Q: The target is a thioesterase domain-containing protein from Desulfovibrio: MNDYLTAVMRDTQDVNPVLNHLGIRVEQAENGTARLRLDASEHVAQGAGMTAGGIIATLLDEAMAHAVLSALNGHTRTATIDMHVQYLSGVRPGTVLHAEAQVVKNGSSIAFVRAQATTPQGKVAATATASFFLS

The starting nanobody is: QVQLVESGGGLVQAGGSLRLSCAASGYRLDKYSFGWFRQAPGKEREGVAAMSHSRDFTLYADSVKGRFTISRDKGKNTVYLQMDSLKPEDTATYYCAAWGVGDAPGGKVQWGQGTQVTVSS

Modelled complex:
Amino acid sequence: MNDYLTAVMRDTQDVNPVLNHLGIRVEQAENGTARLRLDASEHVAQGAGMTAGGIIATLLDEAMAHAVLSALNGHTRTATIDMHVQYLSGVRPGTVLHAEAQVVKNGSSIAFVRAQATTPQGKVAATATASFFLS
Amino acid sequence: QVQLVESGGGLVQAGGSLRLSCAASGYRLDKYSFGWFRQAPGKEREGVAAMSHSRDFTLYADSVKGRFTISRDKGKNTVYLQMDSLKPEDTATYYCAAWGVGDAPGGKVQWGQGTQVTVSS
């Protein structure tokens, strides 16, 4: 297990401040997969009262990054090169979103990853694909 | 489909510079992310630099940071790798690569044929 991944999954973590700021927790990251949780409070709502699309995109990006970190083979660092997000359903404050990410192809220096964010009722709020640089 | 042709490789002494070019014939440069990769004999291909398709966001391997610069020229439909302060360990075949994020999960990487860079001590 990566030392970062061990630290970020503790009940209280201080290794990823954006997750704390947004109310995101890493629940699982191993074998090229990750599951993250966002408590979609009023603090992440946009002006029309729905969870901000940019916050959902941050949740998806972090989920995909953690999936990559859980499958680093000989590499030590990763960074998002690009990401494409499709928003499928609005998210009301007061619910939970889970993002699940999976490395689809772990190339020699680029990982391709997919993720989706779902509500407790099983509705898909958004999907994403991305490429990550491995170094 | 994209066609990628690398040029600009060669033999150079340590401390020297080379500029690699990747001609991206037959497609729009702003629709793809680009990277430079290299492969030394007996080693796996490794990423050297990457550039996001939607902006001038660039990423570099730690071993080349501060020495190598990826760039592009839309008017010439070309991606470049400026290599300064070259070291013998930079000796490798260098490949240009392109991929689109929206092409499906797992993405298809388009590769050039490669250009040899040899850095003598």

Where do they meet?

A: Mostly on target strands, at hydrophobic Ile81, Ile110, Phe112 and Phe133 and acidic Asp82. Every structure and outcome here comes from computation, not experiment. Numbering is sequential along each chain. Mutations are always in the nanobody, and the residues they contact are the target's.

Q: What do Leu59Trp, Val101Tyr and Gly106Trp do?

A: They rank worse than the start, which remains the incumbent. In CDR2, Leu59 rests against target Ala79, Ile81 and Phe133. In CDR3, Val101 meets Asp82 and Gly106 only grazes the target. Three large rings may crowd the interface, but the variant has no reliable pose to show this.

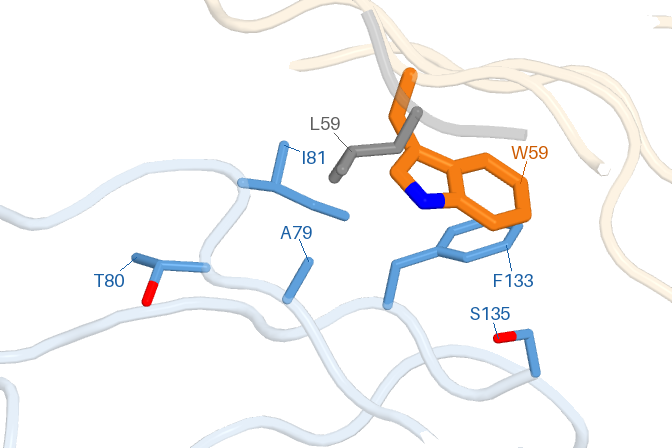
Leu59Trp near target Ala79, Ile81 and Phe133, with the old side chain gray, the new one orange and target residues blue. Here and below, any dashes link polar atoms that lie close in one sampled model; a bond that most other predictions lack is treated as absent in the text.

Q: And Trp99Thr with Val109Asn?

A: That ranks far worse. In CDR3, Trp99 covers target Ile81, Ile110 and Phe112 and hydrogen-bonds to Asp82 and Ser131, while Val109 touches Phe112. The variant cannot be placed confidently, plausibly because small polar side chains leave this greasy patch uncovered.

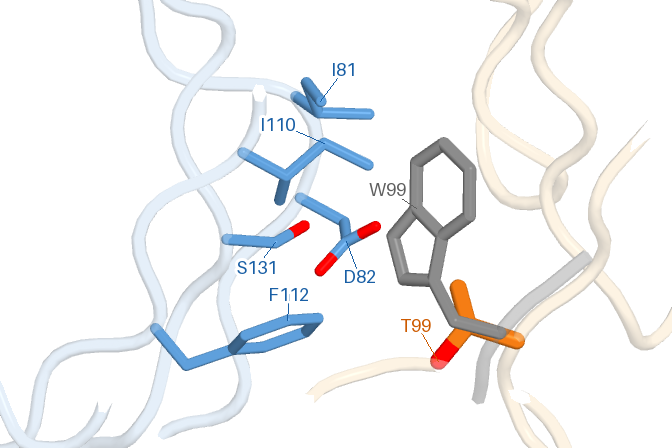
Trp99Thr, laid onto the earlier design's pose, near target Ile81, Ile110 and Phe112.

Q: What about Gly106Glu with Val109Phe?

A: The pair ranks better and becomes the incumbent. Where glycine has no side chain to offer, Glu106 lies against target Val104 and forms a salt bridge with Arg114. Phe109 keeps valine's contact with Phe112 and also reaches Ile110. Either charge pairing or wider hydrophobic coverage could account for the gain.

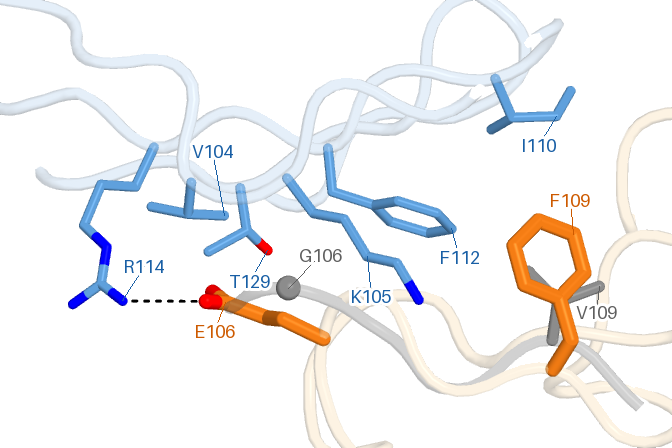
Gly106Glu and Val109Phe near target Val104, Ile110, Phe112 and Arg114.

Q: How do Phe34Thr, His53Lys and Val101Leu fare?

A: They rank about the same and are not kept. Leu101 extends beyond target Asp82 to Met83, Ala130 and Ser131. In CDR2, Lys53 retains the backbone hydrogen bond to Asp82 but loses histidine's other contacts there, and nanobody Gly107 loses its bond to target Lys105. Position 34, in CDR1, has no steady contact either way. Gains and losses may cancel.

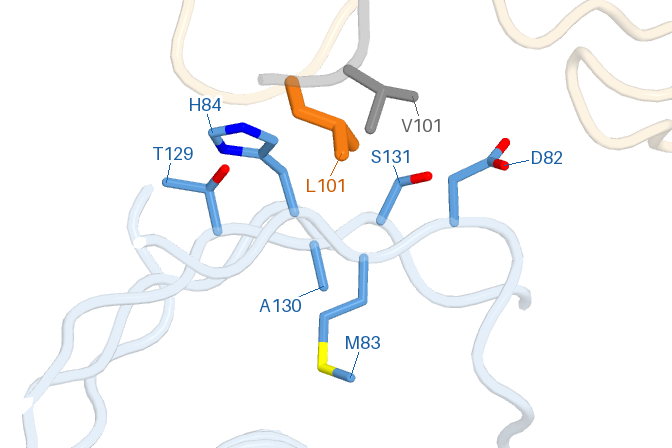
Val101Leu near target Asp82, Met83, Ala130 and Ser131.

Q: Arg55Gly with Asp103Ala?

A: This step ranks worse. Neither position, in CDR2 and CDR3 respectively, steadily touches the target before or after. The backbone bond from nanobody Gly107 to target Lys105 disappears, but the contacts offer no clear explanation.

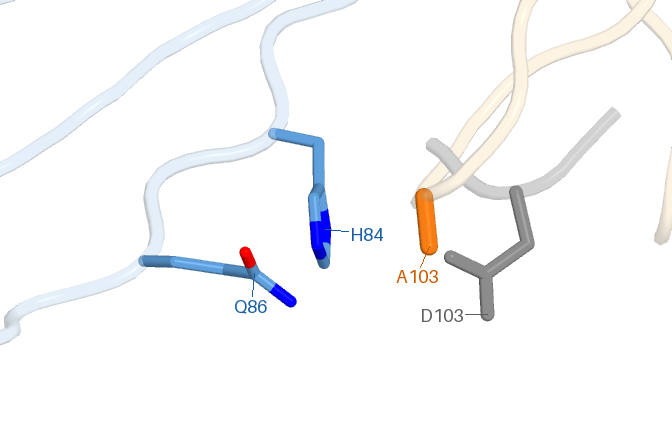
Asp103Ala near target His84 and Gln86.

Q: What comes of His53Lys, Ala104Glu and Pro105Ser?

A: The design ranks better, so all three carry forward. Lys53 gives up histidine's side-chain hydrogen bond to target Asp82 but keeps the backbone bond and packing. A positive charge may suit that acidic neighbor, though no salt bridge appears. The two CDR3 positions have no steady contact before or after, so any effect of theirs is probably indirect.

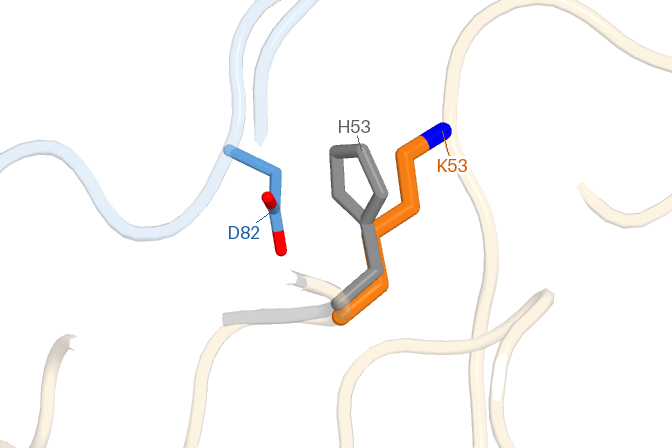
His53Lys beside target Asp82.

Q: And Leu59Lys with Gly107Asp?

A: They rank far worse, with no dependable pose. Lysine brings a charge to leucine's hydrophobic seat on target Ala79, Ile81 and Phe133. Aspartate may restrict the CDR3 backbone where Gly107 bonds to target Lys105. Either could be responsible.

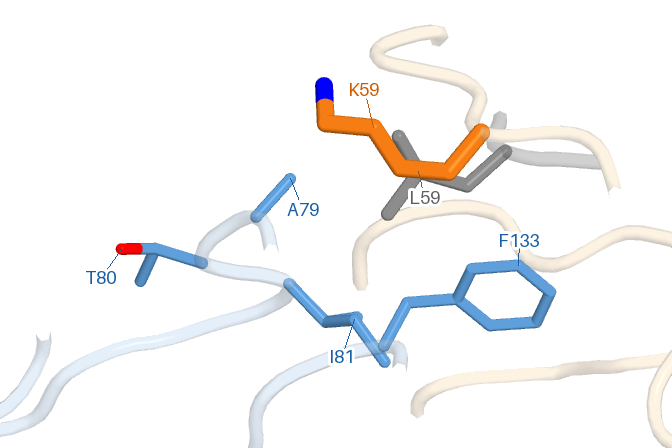
Leu59Lys near target Ala79, Ile81 and Phe133.

Q: What about Arg55Gly, Phe57Arg and Val101Leu?

A: Together they rank better, giving a new incumbent. In CDR2, Phe57 only brushes target Thr80 and Ile81, whereas Arg57 lies along both and hydrogen-bonds to the Thr80 backbone. Leu101 adds Met83 and Thr129 to valine's contacts, while position 55 still has none. Nanobody Asp103 also gains a salt bridge to target Arg114. Longer reach at 57 and 101 probably helps, though neither is tested alone.

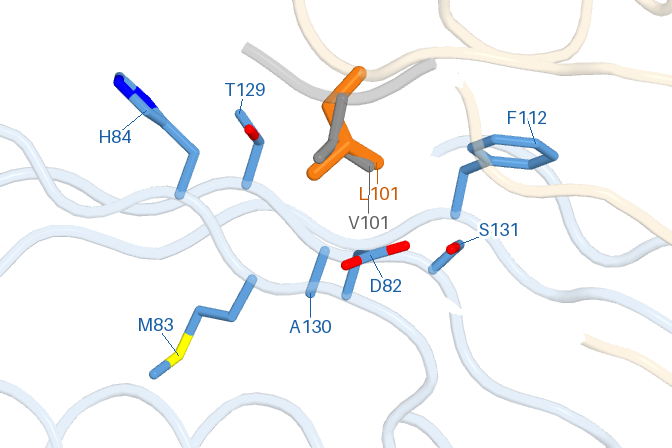
Val101Leu near target Asp82, Met83, Thr129, Ala130 and Ser131.

Q: Ser52Arg, Lys53His and Gly102Val?

A: The result ranks far worse. Arg52 extends from target Ile81 to Asp82, His53 swaps the backbone bond to Asp82 for a side-chain one, and Val102 meets His84 where glycine skims Thr129. Nanobody Asp103 and Glu106 both lose target Arg114, suggesting that added bulk displaces CDR3.

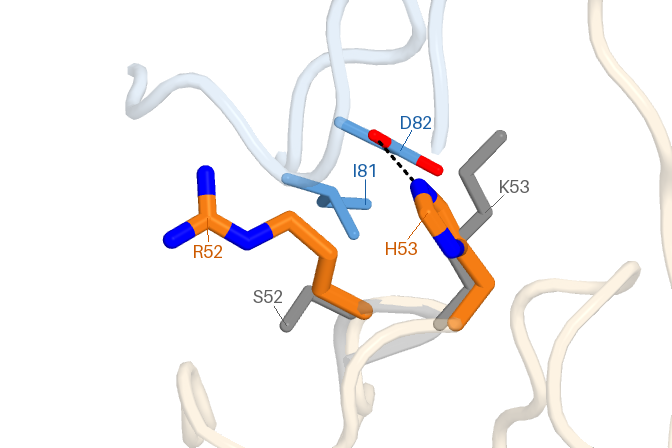
Ser52Arg and Lys53His near target Ile81 and Asp82.

Q: How do Arg28Ser and Leu29Ile compare?

A: The ranking is essentially unchanged, and the incumbent stays. That fits two CDR1 positions where neither old nor new side chains steadily touch the target.

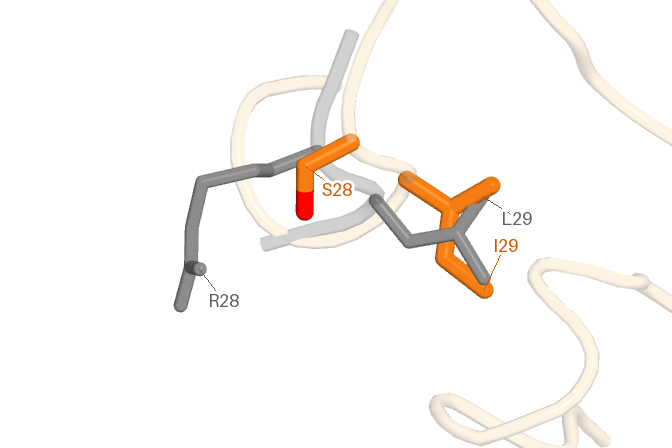
Arg28Ser and Leu29Ile, with no target residue close enough to draw.

Q: And Ser52Thr, Arg57Asn and Leu101Tyr?

A: These rank far worse. Thr52 adds a contact with target Asp82, but the shorter Asn57 loses Thr80 and Ile81. Tyr101 touches His84 in place of leucine's whole patch, perhaps because its ring does not fit there.

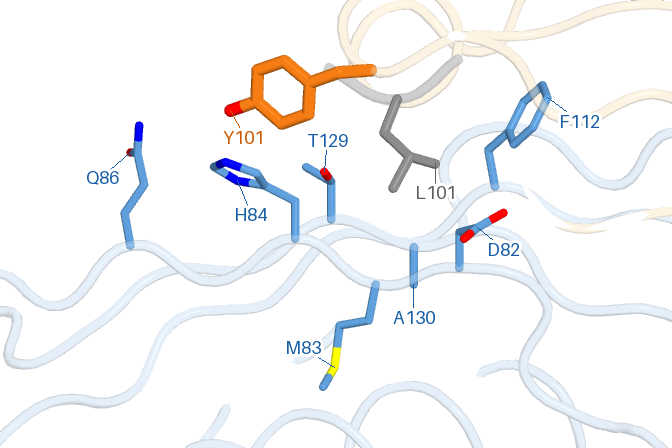
Leu101Tyr near target Asp82, Met83, His84 and Thr129.

Q: What do Ala50Trp, Arg57Ser and Leu59Ile give?

A: A design that ranks far worse and cannot be placed reliably. Ala50, in CDR2, sits against target Ile81 and Phe133, where tryptophan probably lacks room. Serine may fall short of Thr80, and isoleucine changes the branching of a side chain on the same hydrophobic patch. Their effects cannot be separated.

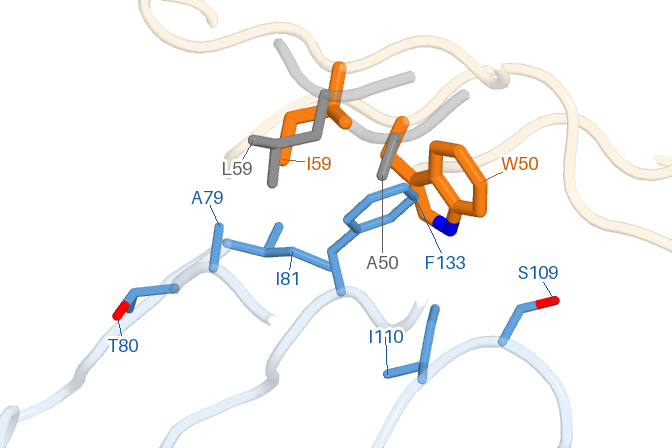
Leu59Ile and Ala50Trp near target Ala79, Ile81 and Phe133.

Q: Ser33Val, Arg57His and Leu101Phe?

A: This also ranks far worse. In CDR1, Val33 replaces serine's hydrogen bond to target Asp82 with nonpolar contact, likely a poor trade beside a carboxylate. His57 keeps the bond to the Thr80 backbone but packs only against Ile81, and Phe101 loses Met83 and Thr129.

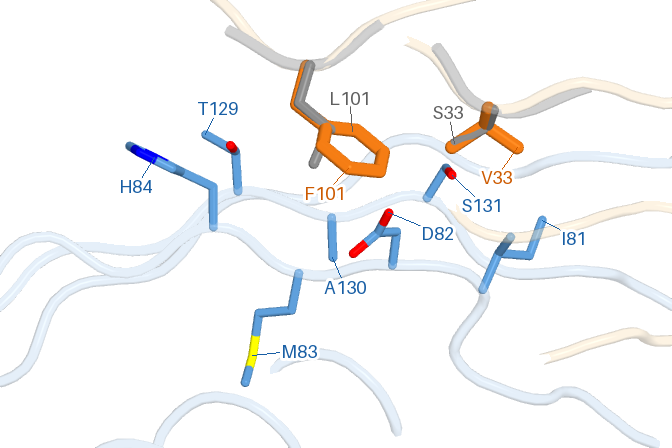
Leu101Phe and Ser33Val near target Ile81, Asp82, Met83 and Thr129.

Q: What about Arg28Ser, Phe34Thr and Asp103Ala?

A: This step ranks better and becomes the incumbent. The contacts do not explain why: positions 28 and 34 have no steady contact, and Ala103 gives up the salt bridge to target Arg114. That bridge appears dispensable here. Each mutation also occurs in an earlier discarded step, so context seems to matter.

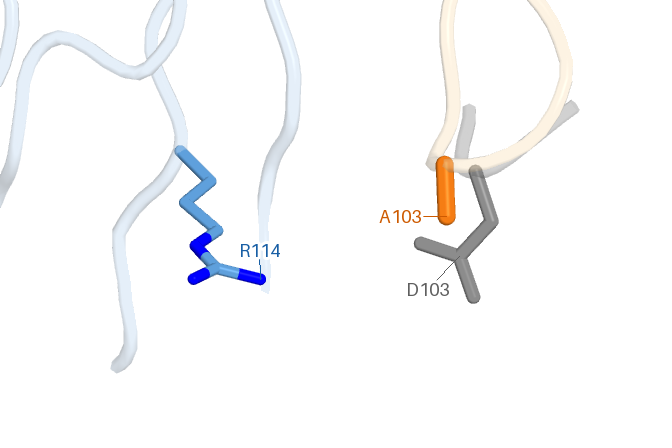
Asp103Ala near target Arg114.

Q: And Lys53Ala, Leu59Tyr and Gly100Tyr?

A: They rank far worse. Ala53 keeps only the backbone bond to target Asp82, and Tyr100 finds no steady partner where glycine grazes Phe112. Tyr59 retains leucine's contacts and bonds to the Thr80 backbone, but nanobody Arg57 loses its hold there, so the two may compete.

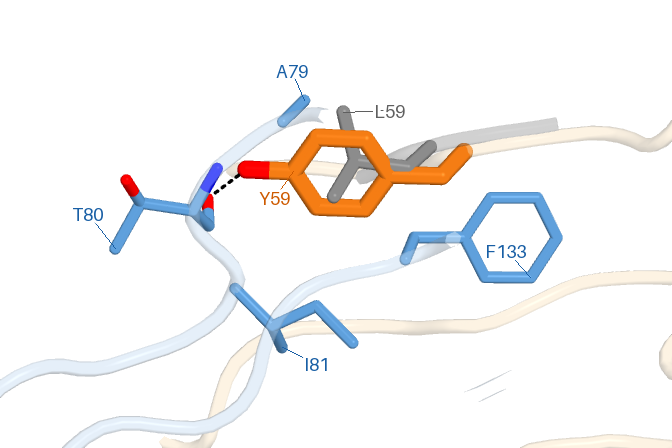
Leu59Tyr near target Ala79, Thr80, Ile81 and Phe133.

Q: What does the swap Glu106Phe with Phe109Glu do?

A: It ranks worse. Phe106 adds target Val113 and Thr129 to Val104 and Phe112. Glu109 keeps Phe112 and gains a salt bridge with Lys105, but loses Ile110. The new contacts may not repay the loss of an aromatic ring on that patch.

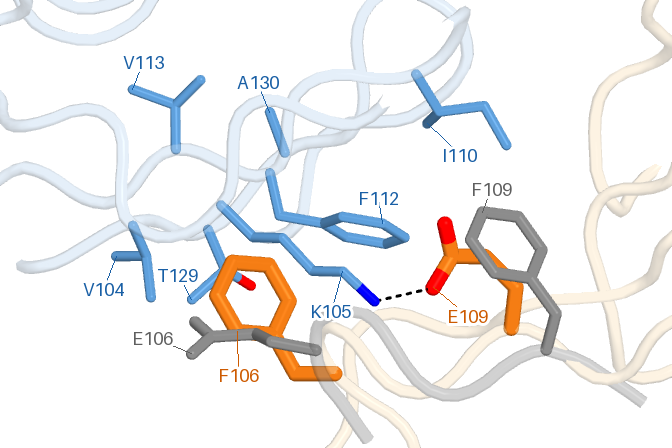
Glu106Phe and Phe109Glu near target Val104, Lys105, Ile110 and Phe112.

Q: Which design is best overall?

A: The one carrying Arg28Ser, Phe34Thr, His53Lys, Arg55Gly, Phe57Arg, Val101Leu, Asp103Ala, Ala104Glu, Pro105Ser, Gly106Glu and Val109Phe. It ranks far better than the start, with a confidently predicted interface.

Its sequence is: QVQLVESGGGLVQAGGSLRLSCAASGYSLDKYSTGWFRQAPGKEREGVAAMSKSGDRTLYADSVKGRFTISRDKGKNTVYLQMDSLKPEDTATYYCAAWGLGAESEGKFQWGQGTQVTVSS

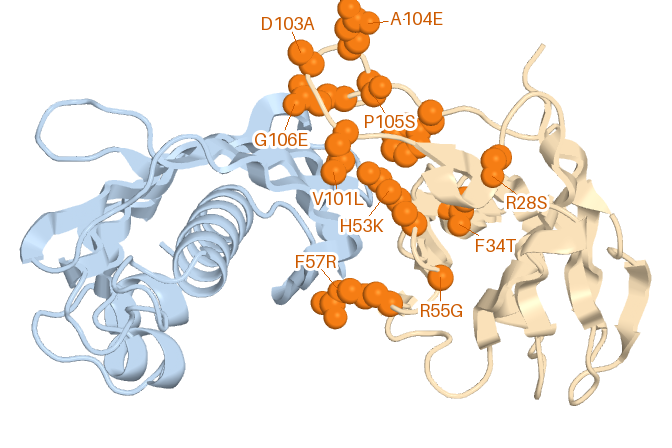
The final complex, with the target pale blue, the nanobody pale orange and side chains that differ from the start as orange spheres.

Q: What does this target want from a binder?

A: The predictions favor hydrophobic cover on two patches: nanobody Ala50 and Leu59 over target Ile81 and Phe133, and aromatic Trp99 and Phe109 over target Ile110 and Phe112. Around these, they favor Ser33 and the Lys53 backbone bonding to target Asp82, a long Arg57 reaching the target's Thr80 backbone, aliphatic Leu101 spanning target Met83 and Thr129, and Glu106 against target Val104 and Phe112.

Because mutations come in groups, the cautions are inferences: avoid bulk at nanobody positions 50 and 102, rings at 59 and 101, charge at 59, small polar or acidic replacements for the aromatics at 99 and 109, and loss of the hydroxyl at 33. Extra contacts tend not to help when existing ones are lost in exchange.